User: How can one small protein cover a greasy helix and a cluster of positive charges at once? That is the problem at this site on a sialoadhesin-like protein from Percomorphaceae, whose sequence here may be only one domain.
Target sequence: MSGAAITSTTAASGLVVFLLSLSVVQGQNDWGVNYTSTKICGIKGSTVDIHCSYTYPYSMNRHVINVQKTLWFTKGSNNEPVDLRTDSDYTGRVTYQCVNKTCTLKITDLRQRDSAVYKFRFITKHRKGKYTGSPGVTLSVTDLQVQVIRSTVQQDSTRAELKCQSTCSPDHTTYI
Starting binder, a 72-residue minibinder: GMTREQAYARNRRAMYAVLREAQGYSLADLEEGLRLTRIVREIVADNDDLDDLLADLIDALEEMIREKRAQQ

Structure prediction before any mutation:
């Protein structure tokens, strides 16, 4: 809690106490999302896969829990996420797959504007049986930069040396 | 320890108690309370249960503010 955020009057003290008490109450957490990597780099125009697994208790309030929907999002709040499948920015470029509570988001034809934090959410039939994984997966999309570098060891041909560079990988030199 | 369902129910009961107290707040106290609640909601945004609960609290405070403003 930042020090600038808390001012209290006598009349509002109950609300302030309630808000502060929320931060210390933790239930045993049988619910979870595990992201395989929380930071991923992609090269513009390429394809990336973002992976997670999720867990939930067998039952809640004596009802067996059944997952109704899974989704990935970058926009909206945890309770009002914008499913990537309905986001016009991602039309035709995303695929979801889940097998045995292991899920993959595939994004093709990566664009610079795809750089974002991607979160996974699953939803059961129970109103309170919903869960969003934190912190999400930070995707950074960069260009693959290609520079022509001429070698002094150029043979009797039109050979050129290329340097490929991106922030996602070490510098590489490619001969053609 | 306390299950997720038990923690949520405990927090929700506490929220309703605070909402009863807030019926007596001045407009200024309600507005400051709303501002603080929004800040706390941002801090706990990754906890789905707390985010859901604080959304309901925000809605209730906003309604109380509208009612108080209508009395002025």
């Amino acid at each position: 809690m930042s020090g600038a955020a808390i001012t209290s009057t006598t009349a509002a003290s109950g609300l302030v106490v309630f808000l502060l008490s929320l931060s210390v109450v933790q239930g045993q957490n049988d619910w979870g999302v595990n992201y395989t990597s929380t930071k991923i780099c992609g090269i513009k125009g390429s394809t990336v896969d973002i992976h997670c697994s999720y867990t939930y208790p067998y039952s809640m309030n004596r009802h067996v829990i059944n997952v109704q929907k899974t989704l990935w999002f970058t926009k909206g709040s945890n309770n009002e996420p914008v499913d990537l499948r309905t986001d016009s920015d991602y039309t035709g470029r995303v695929t979801y797959q889940c097998v045995n509570k292991t899920c993959t988001l595939k994004i093709t034809d990566l664009r610079q504007r795809d750089s974002a934090v991607y979160k996974f959410r699953f939803i059961t039939k129970h109103r309170k049986g919903k869960y969003t994984g934190s912190p999400g997966v930070t995707l950074s999309v960069t260009d693959l930069q290609v520079q022509v570098i001429r070698s002094t060891v150029q043979q009797d041909s039109t050979r050129a040396e290329l340097k490929c560079q991106s922030t996602c990988s070490p510098d590489h030199t490619t001969y053609i | 320890g306390m299950t997720r369902e038990q923690a949520y129910a405990r927090n929700r009961r506490a929220m309703y108690a605070v909402l009863r107290e807030a019926q007596g707040y001045s407009l200024a106290d309600l507005e400051e309370g709303l501002r603080l609640t929004r800040i706390v909601r941002e801090i706990v945004a990754d906890n789905d249960d707390l985010d859901d609960l604080l959304a309901d609290l925000i809605d209730a405070l906003e309604e109380m503010i509208r009612e108080k403003r209508a009395q002025q």
How does this first parent meet the site?

Model: It uses three helices. The target's helix offers L15, F18, L19 and L22, and the binder lays A14, M15, V18, T37, V40, L50, L54 and L57 against them. Nearby, the target's strands and loops carry K119, R121, R127, K128 and K130. The binder's D46 pairs with K119 and its D48 with R121, while its R4 rests on the target's W31. Every effect I report comes from how a structure prediction model scores the interface; the structures are modelled too, and nothing here is measured. "The parent" always means the best design so far.

User: Take R35K and I39V in helix 2 with D51V in helix 3. In the parent, R35 hydrogen-bonds to the backbone of the target's A5, D51 hydrogen-bonds to the target's N79, and I39 has no steady contact. Tell me whether this mutant gains or loses affinity for the target.

Model: Neither; predicted affinity is about the same, so the parent stays. K35 and V39 have no steady contact, and V51 only grazes N79, since valine cannot hydrogen-bond through its side chain. The two lost hydrogen bonds probably contribute little, or the three replacements offset one another.

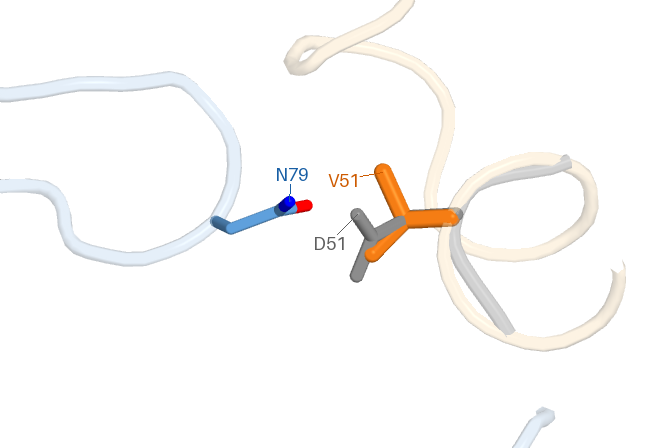
D51V beside the target's N79, with the old side chain in gray, the new one in orange and the target's residues in blue. These views use one predicted model apiece and draw its polar contacts as dashes; only those that persist from model to model count as bonds in the text.

User: Now R4L, in helix 1, with E32Q, in helix 2. R4 lies on the target's W31 and hydrogen-bonds to the backbone of K130; E32 just brushes T7. Predict the outcome for complex formation.

Model: Complex formation is predicted to be disfavoured, and the parent is kept. The model no longer places either new side chain reliably. Leucine could still cover W31, but it has no polar group to replace arginine's hydrogen bond, which may be part of the cost. E32Q came along too, so the loss can't be pinned on one replacement.

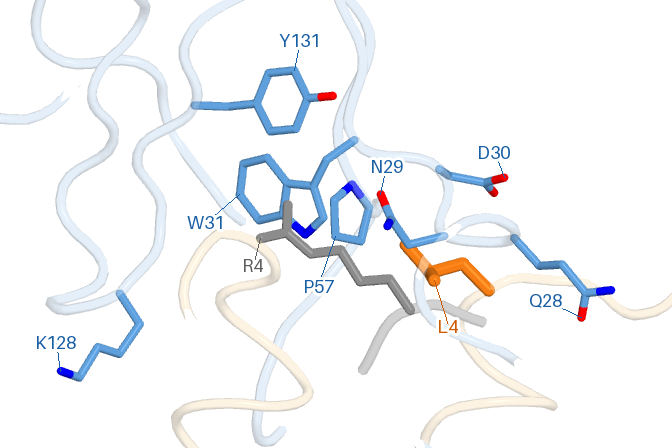
R4L, with the target's Q28, N29, D30, W31, P57, K128 and Y131.

User: Next, D29Q at the start of helix 2, with D48E and L50K in helix 3. D29 brushes the target's A11 and A12. D48 pairs with R121 and hydrogen-bonds to N78 and T132. L50 packs against L22. Does this triple replacement render the binder less effective?

Model: No, it is predicted to be more effective, and it becomes the parent. E48 keeps the salt bridge with R121 but gives up the hydrogen bonds to N78 and T132. K50 still packs on the target's L22 and now also hydrogen-bonds to the backbone of L22 and V24. Q29 touches A11 and A12 as lightly as before. Lysine's long chain with a polar end plausibly suits a spot that is greasy and polar at once, though the three replacements aren't separated.

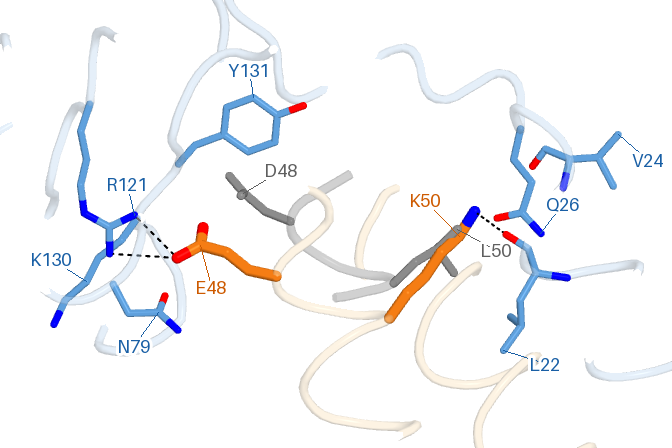
D48E and L50K, with the target's L22, V24, Q26, N79, R121, K130 and Y131.

User: K50 now packs on L22 and bonds to the target's backbone, while E32 grazes A5. May I ask whether the E32K, K50Y mutant binds more or less avidly than the parent?

Model: Less avidly, by prediction, so the parent is unchanged. Neither new side chain settles into a dependable position. Tyrosine is bulkier and stiffer than lysine, so it may not manage both of K50's contacts, but E32K could share the blame.

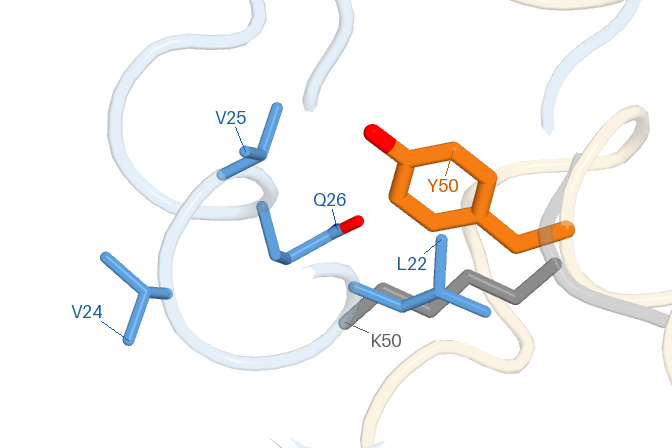
K50Y, with the target's L22, V24, V25 and Q26.

User: Back to position 4. R4 packs on the target's Q28 and W31 and hydrogen-bonds to the backbone of K128 and K130. E32 still only grazes A5. Tell me whether R4N with E32Y gains or loses affinity.

Model: It is predicted to lose affinity, and the parent stands. The whole binder shifts. N4 now hydrogen-bonds to the backbone of the target's Y56, Y32 finds no steady partner, and the salt bridges from D46 to K119 and from E48 to R121 are gone. Asparagine is much shorter than arginine, so it probably can't span the same ground.

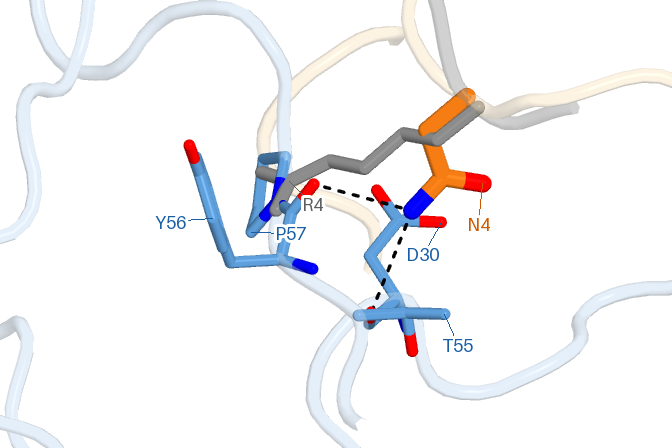
R4N in the shifted pose, with the target's D30, T55, Y56 and P57.

User: What if R4N comes instead with Y25W, in the loop between helices 1 and 2? Y25 packs on the target's A12 and L15, and R4 has the contacts just described. Predict the outcome for complex formation.

Model: It is predicted to be disfavoured, and the parent is retained. W25 actually gains contacts: it packs on A11, A12 and L15 and hydrogen-bonds to the backbone of A11. Yet the binder shifts as in the previous mutant, losing the same two salt bridges. R4N is what the two mutants share, so it is the likelier cause of the shift, though not a proven one.

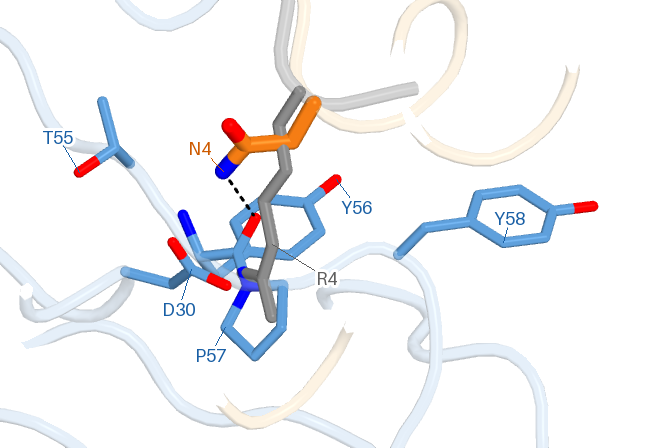
R4N in the shifted pose, with the target's D30, T55, Y56, P57 and Y58.

User: Consider E5M in helix 1 with D52E in helix 3. E5 merely grazes the target's N61, and D52 has no steady contact. Does this pair render the binder less effective?

Model: No; it is predicted to be far more effective, and it becomes the parent. M5 packs on the target's M60 and K128, while E52 forms salt bridges with R127 and K128. A nonpolar side chain suits M60, and glutamate's extra length probably brings its negative charge within reach of the two basic residues. How much each replacement contributes is unresolved.

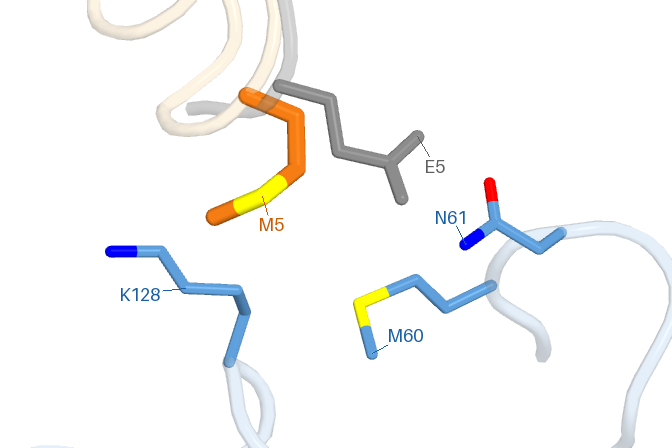
E5M, with the target's M60, N61 and K128.

User: Now R4N, E52R and L54H together. R4 packs on Q28, W31 and Y131 and bonds to the target's backbone, E52 pairs with R127 and K128, and L54 packs on L22. Does this mutant bind more or less avidly than the parent?

Model: Far less avidly, by prediction, so nothing carries forward. None of the three new side chains is placed with confidence. E52R sets a positive charge before two others, which should repel, but three replacements at once leave the blame undivided.

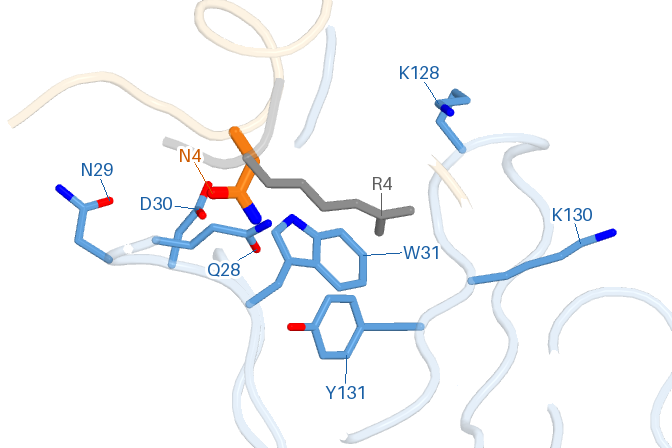
R4N, with the target's Q28, N29, D30, W31, K128, K130 and Y131.

User: Try a milder change at 52: E52Q, with G1Q at the binder's first residue. G1 hydrogen-bonds through its backbone to the target's N29, and E52 holds its two salt bridges. Tell me whether affinity is gained or lost.

Model: It is lost, and by a large margin in the prediction; the parent remains. The binder shifts, and neither glutamine has a steady contact. Glutamine is about as long as glutamate but uncharged, so it cannot form salt bridges with R127 and K128. G1Q may matter too, because backbone hydrogen bonds from G1 and M2 to N29 also vanish.

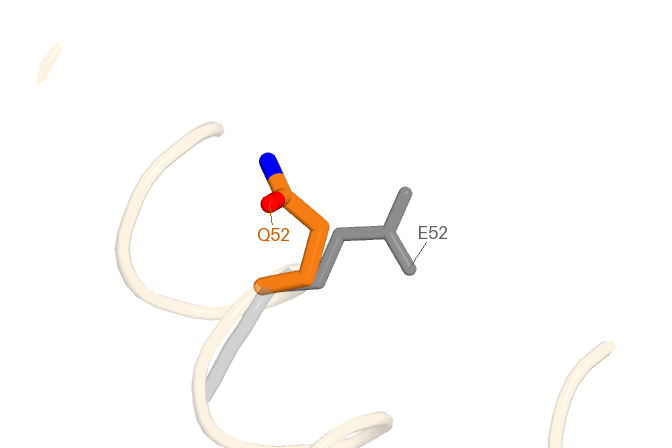
E52Q in the shifted pose, where no target residue is close enough to be drawn.

User: In helix 2, G33 lightly touches the target's L15, and L36 lightly touches V16 and L19. Predict the outcome of G33L with L36M for complex formation.

Model: Complex formation is predicted to be strongly disfavoured, and the parent holds. Both positions gain contact, L33 with L15 and M36 with V16. But Y25 no longer packs on L15, and the backbone bonds from G1 and M2 to N29 disappear. The added bulk at 33 may crowd its surroundings; extra greasy contact evidently doesn't guarantee a better score.

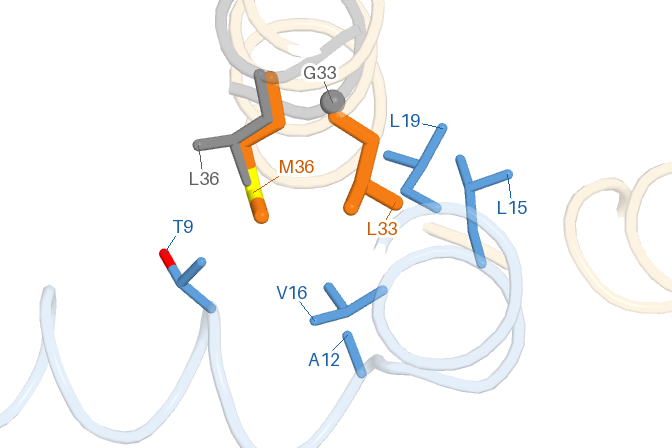
L36M and G33L, with the target's T9, A12, L15, V16 and L19.

User: R10 brushes the target's Q26, V18 packs on L15 and F18, and I43 has no steady contact. Does replacing them, as R10A, V18F and I43R, render the binder less effective?

Model: Yes, much less effective by prediction, and the parent is kept. F18 of the binder packs on the target's G14 and L15 but no longer on the target's own F18. A10 just touches V25, and R43 touches nothing steadily. Phenylalanine is larger than valine and may fit this close contact poorly, though the other two replacements cloud the reading.

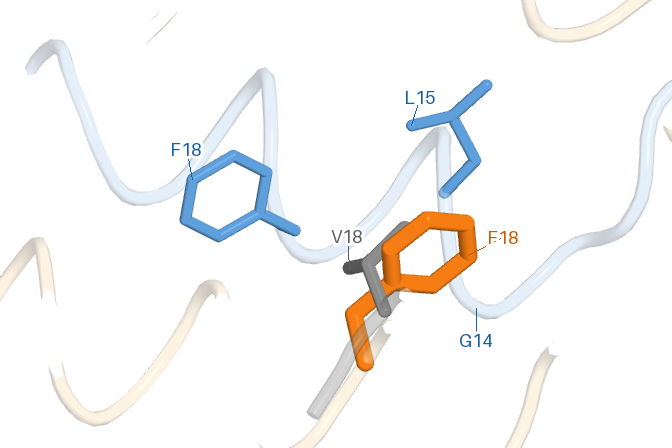
V18F, with the target's G14, L15 and F18.

User: Now R4M, R10F and Y25V. R4 keeps its packing and backbone bonds, R10 brushes Q26, and Y25 packs on the target's L15. Is this mutant more or less avid than the parent?

Model: Far less avid, as modelled, so the parent is unchanged. No new side chain gets a trustworthy position. Methionine is long and flexible but cannot supply arginine's hydrogen bonds, which may explain part of the fall; R10F and Y25V are equally open to suspicion.

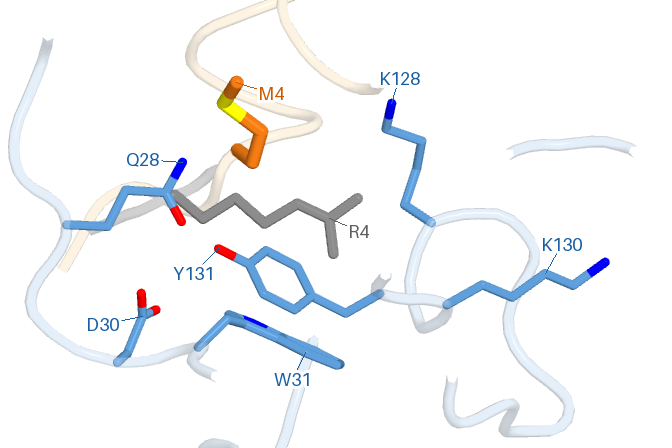
R4M, with the target's Q28, D30, W31, K128, K130 and Y131.

User: Leave R4 alone, then, and replace Y25 with isoleucine and Q29 with tyrosine. Y25 packs on L15, and Q29 skims A11. Tell me whether the Y25I, Q29Y mutant gains or loses affinity.

Model: It is predicted to lose a great deal, and the parent stays. Neither replacement is confidently placed. Isoleucine is greasy but lacks tyrosine's ring and hydroxyl, a plausible handicap beside the target's helix, while Q29Y adds bulk nearby. The pair can't be untangled.

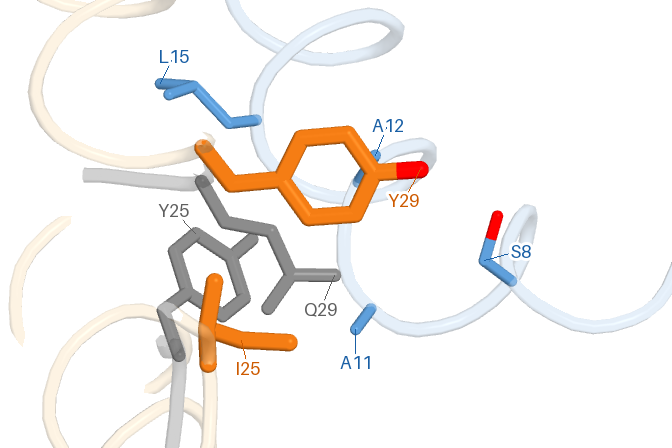
Y25I and Q29Y, with the target's S8, A11, A12 and L15.

User: Consider V44W near the end of helix 2, with L53I in helix 3. V44 barely reaches the target's L22 and S23, while L53 packs on F18. Predict the outcome for complex formation.

Model: Complex formation is predicted to be favoured, and this mutant becomes the parent. W44 packs firmly on L22 and S23, whereas I53 touches F18 only lightly. Tryptophan's broad nonpolar surface probably suits L22, although L53I hasn't been tested apart from it.

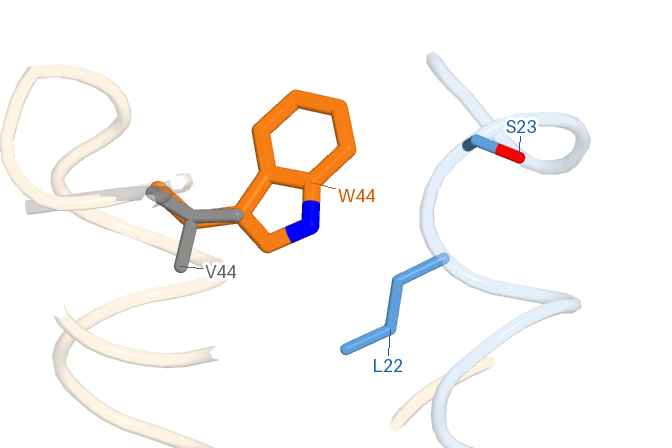
V44W, with the target's L22 and S23.

User: What about restoring acids at two positions, M5E and Q29D? M5 packs on the target's M60 and K128, and Q29 now hydrogen-bonds to the backbone of S8. Does that render the binder less effective?

Model: Yes, far less effective in the prediction, so the parent remains. E5 still packs on M60 but not on K128, and D29 merely grazes A11. Aspartate is shorter than glutamine, which could explain the lost bond to S8. Either replacement might be responsible.

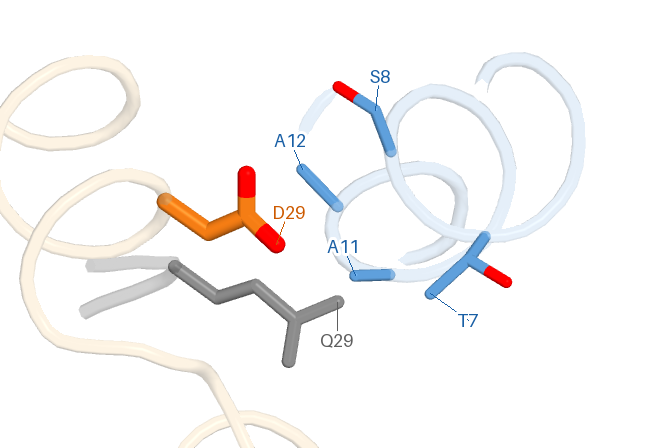
Q29D, with the target's T7, S8, A11 and A12.

User: And with an uncharged side chain at 5, as M5Q with Q29D? The old contacts are the same. Does it bind more or less avidly than the parent?

Model: Far less avidly, again by prediction, and the parent is kept. Q5 packs on M60 and even hydrogen-bonds to N61, but its contact with K128 is gone, as is Q29's bond to S8. Removing the charge at 5 doesn't rescue the pair, so either methionine's greasy character matters there or Q29D is costly by itself.

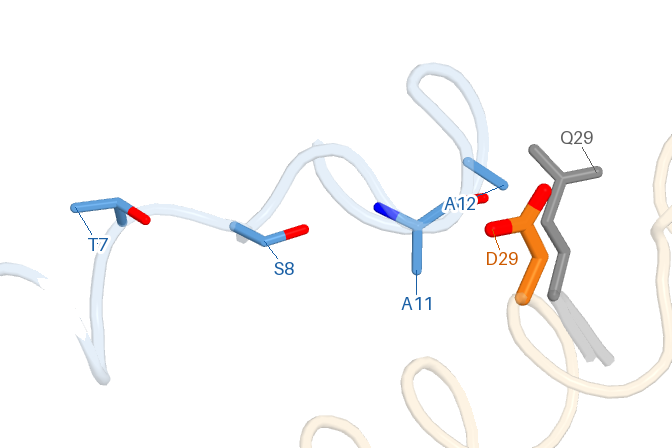
Q29D in the M5Q mutant, with the target's T7, S8, A11 and A12.

User: Which design stands best overall, then?

Model: The one carrying E5M, D29Q, V44W, D48E, L50K, D52E and L53I, predicted to be far better than the starting binder.
Best design: GMTRMQAYARNRRAMYAVLREAQGYSLAQLEEGLRLTRIVREIWADNEDKDEILADLIDALEEMIREKRAQQ

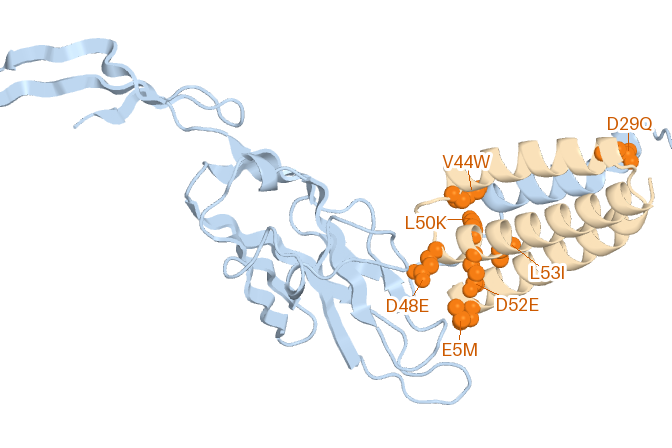
The whole complex, target in pale blue and binder in pale orange, with the side chains that differ from the start as orange spheres.

User: So what does this target want from a binder?

Model: The predictions favor matching each part of the site with its own chemistry. Against the target's helix, they keep nonpolar side chains at 14, 15, 18, 54 and 57, and a broad one at 44. Mutants with V18F or L54H fare badly, as does the one that adds bulk at 33, always in company with other replacements.

Facing the basic residues, acids fit: D46 towards K119, E48 towards R121, and E52 towards R127 and K128. Avoid a neutral or positive side chain at 52, with the caveat that neither was tried alone.

Position 4 favors arginine, which covers W31 and reaches the target's backbone; leucine, asparagine and methionine all appear in weaker mutants. Position 5 favors methionine over glutamate or glutamine, position 50 lysine over leucine or tyrosine, and position 29 glutamine over aspartate or tyrosine. Y25 is best left alone, since mutants with tryptophan, valine or isoleucine there all rank lower. These preferences, too, come from combined replacements.

Finally, don't simply count contacts. Losing hydrogen bonds at 35 and 51 changes little in the prediction, while gaining greasy contact at 33 and 36 accompanies a large loss.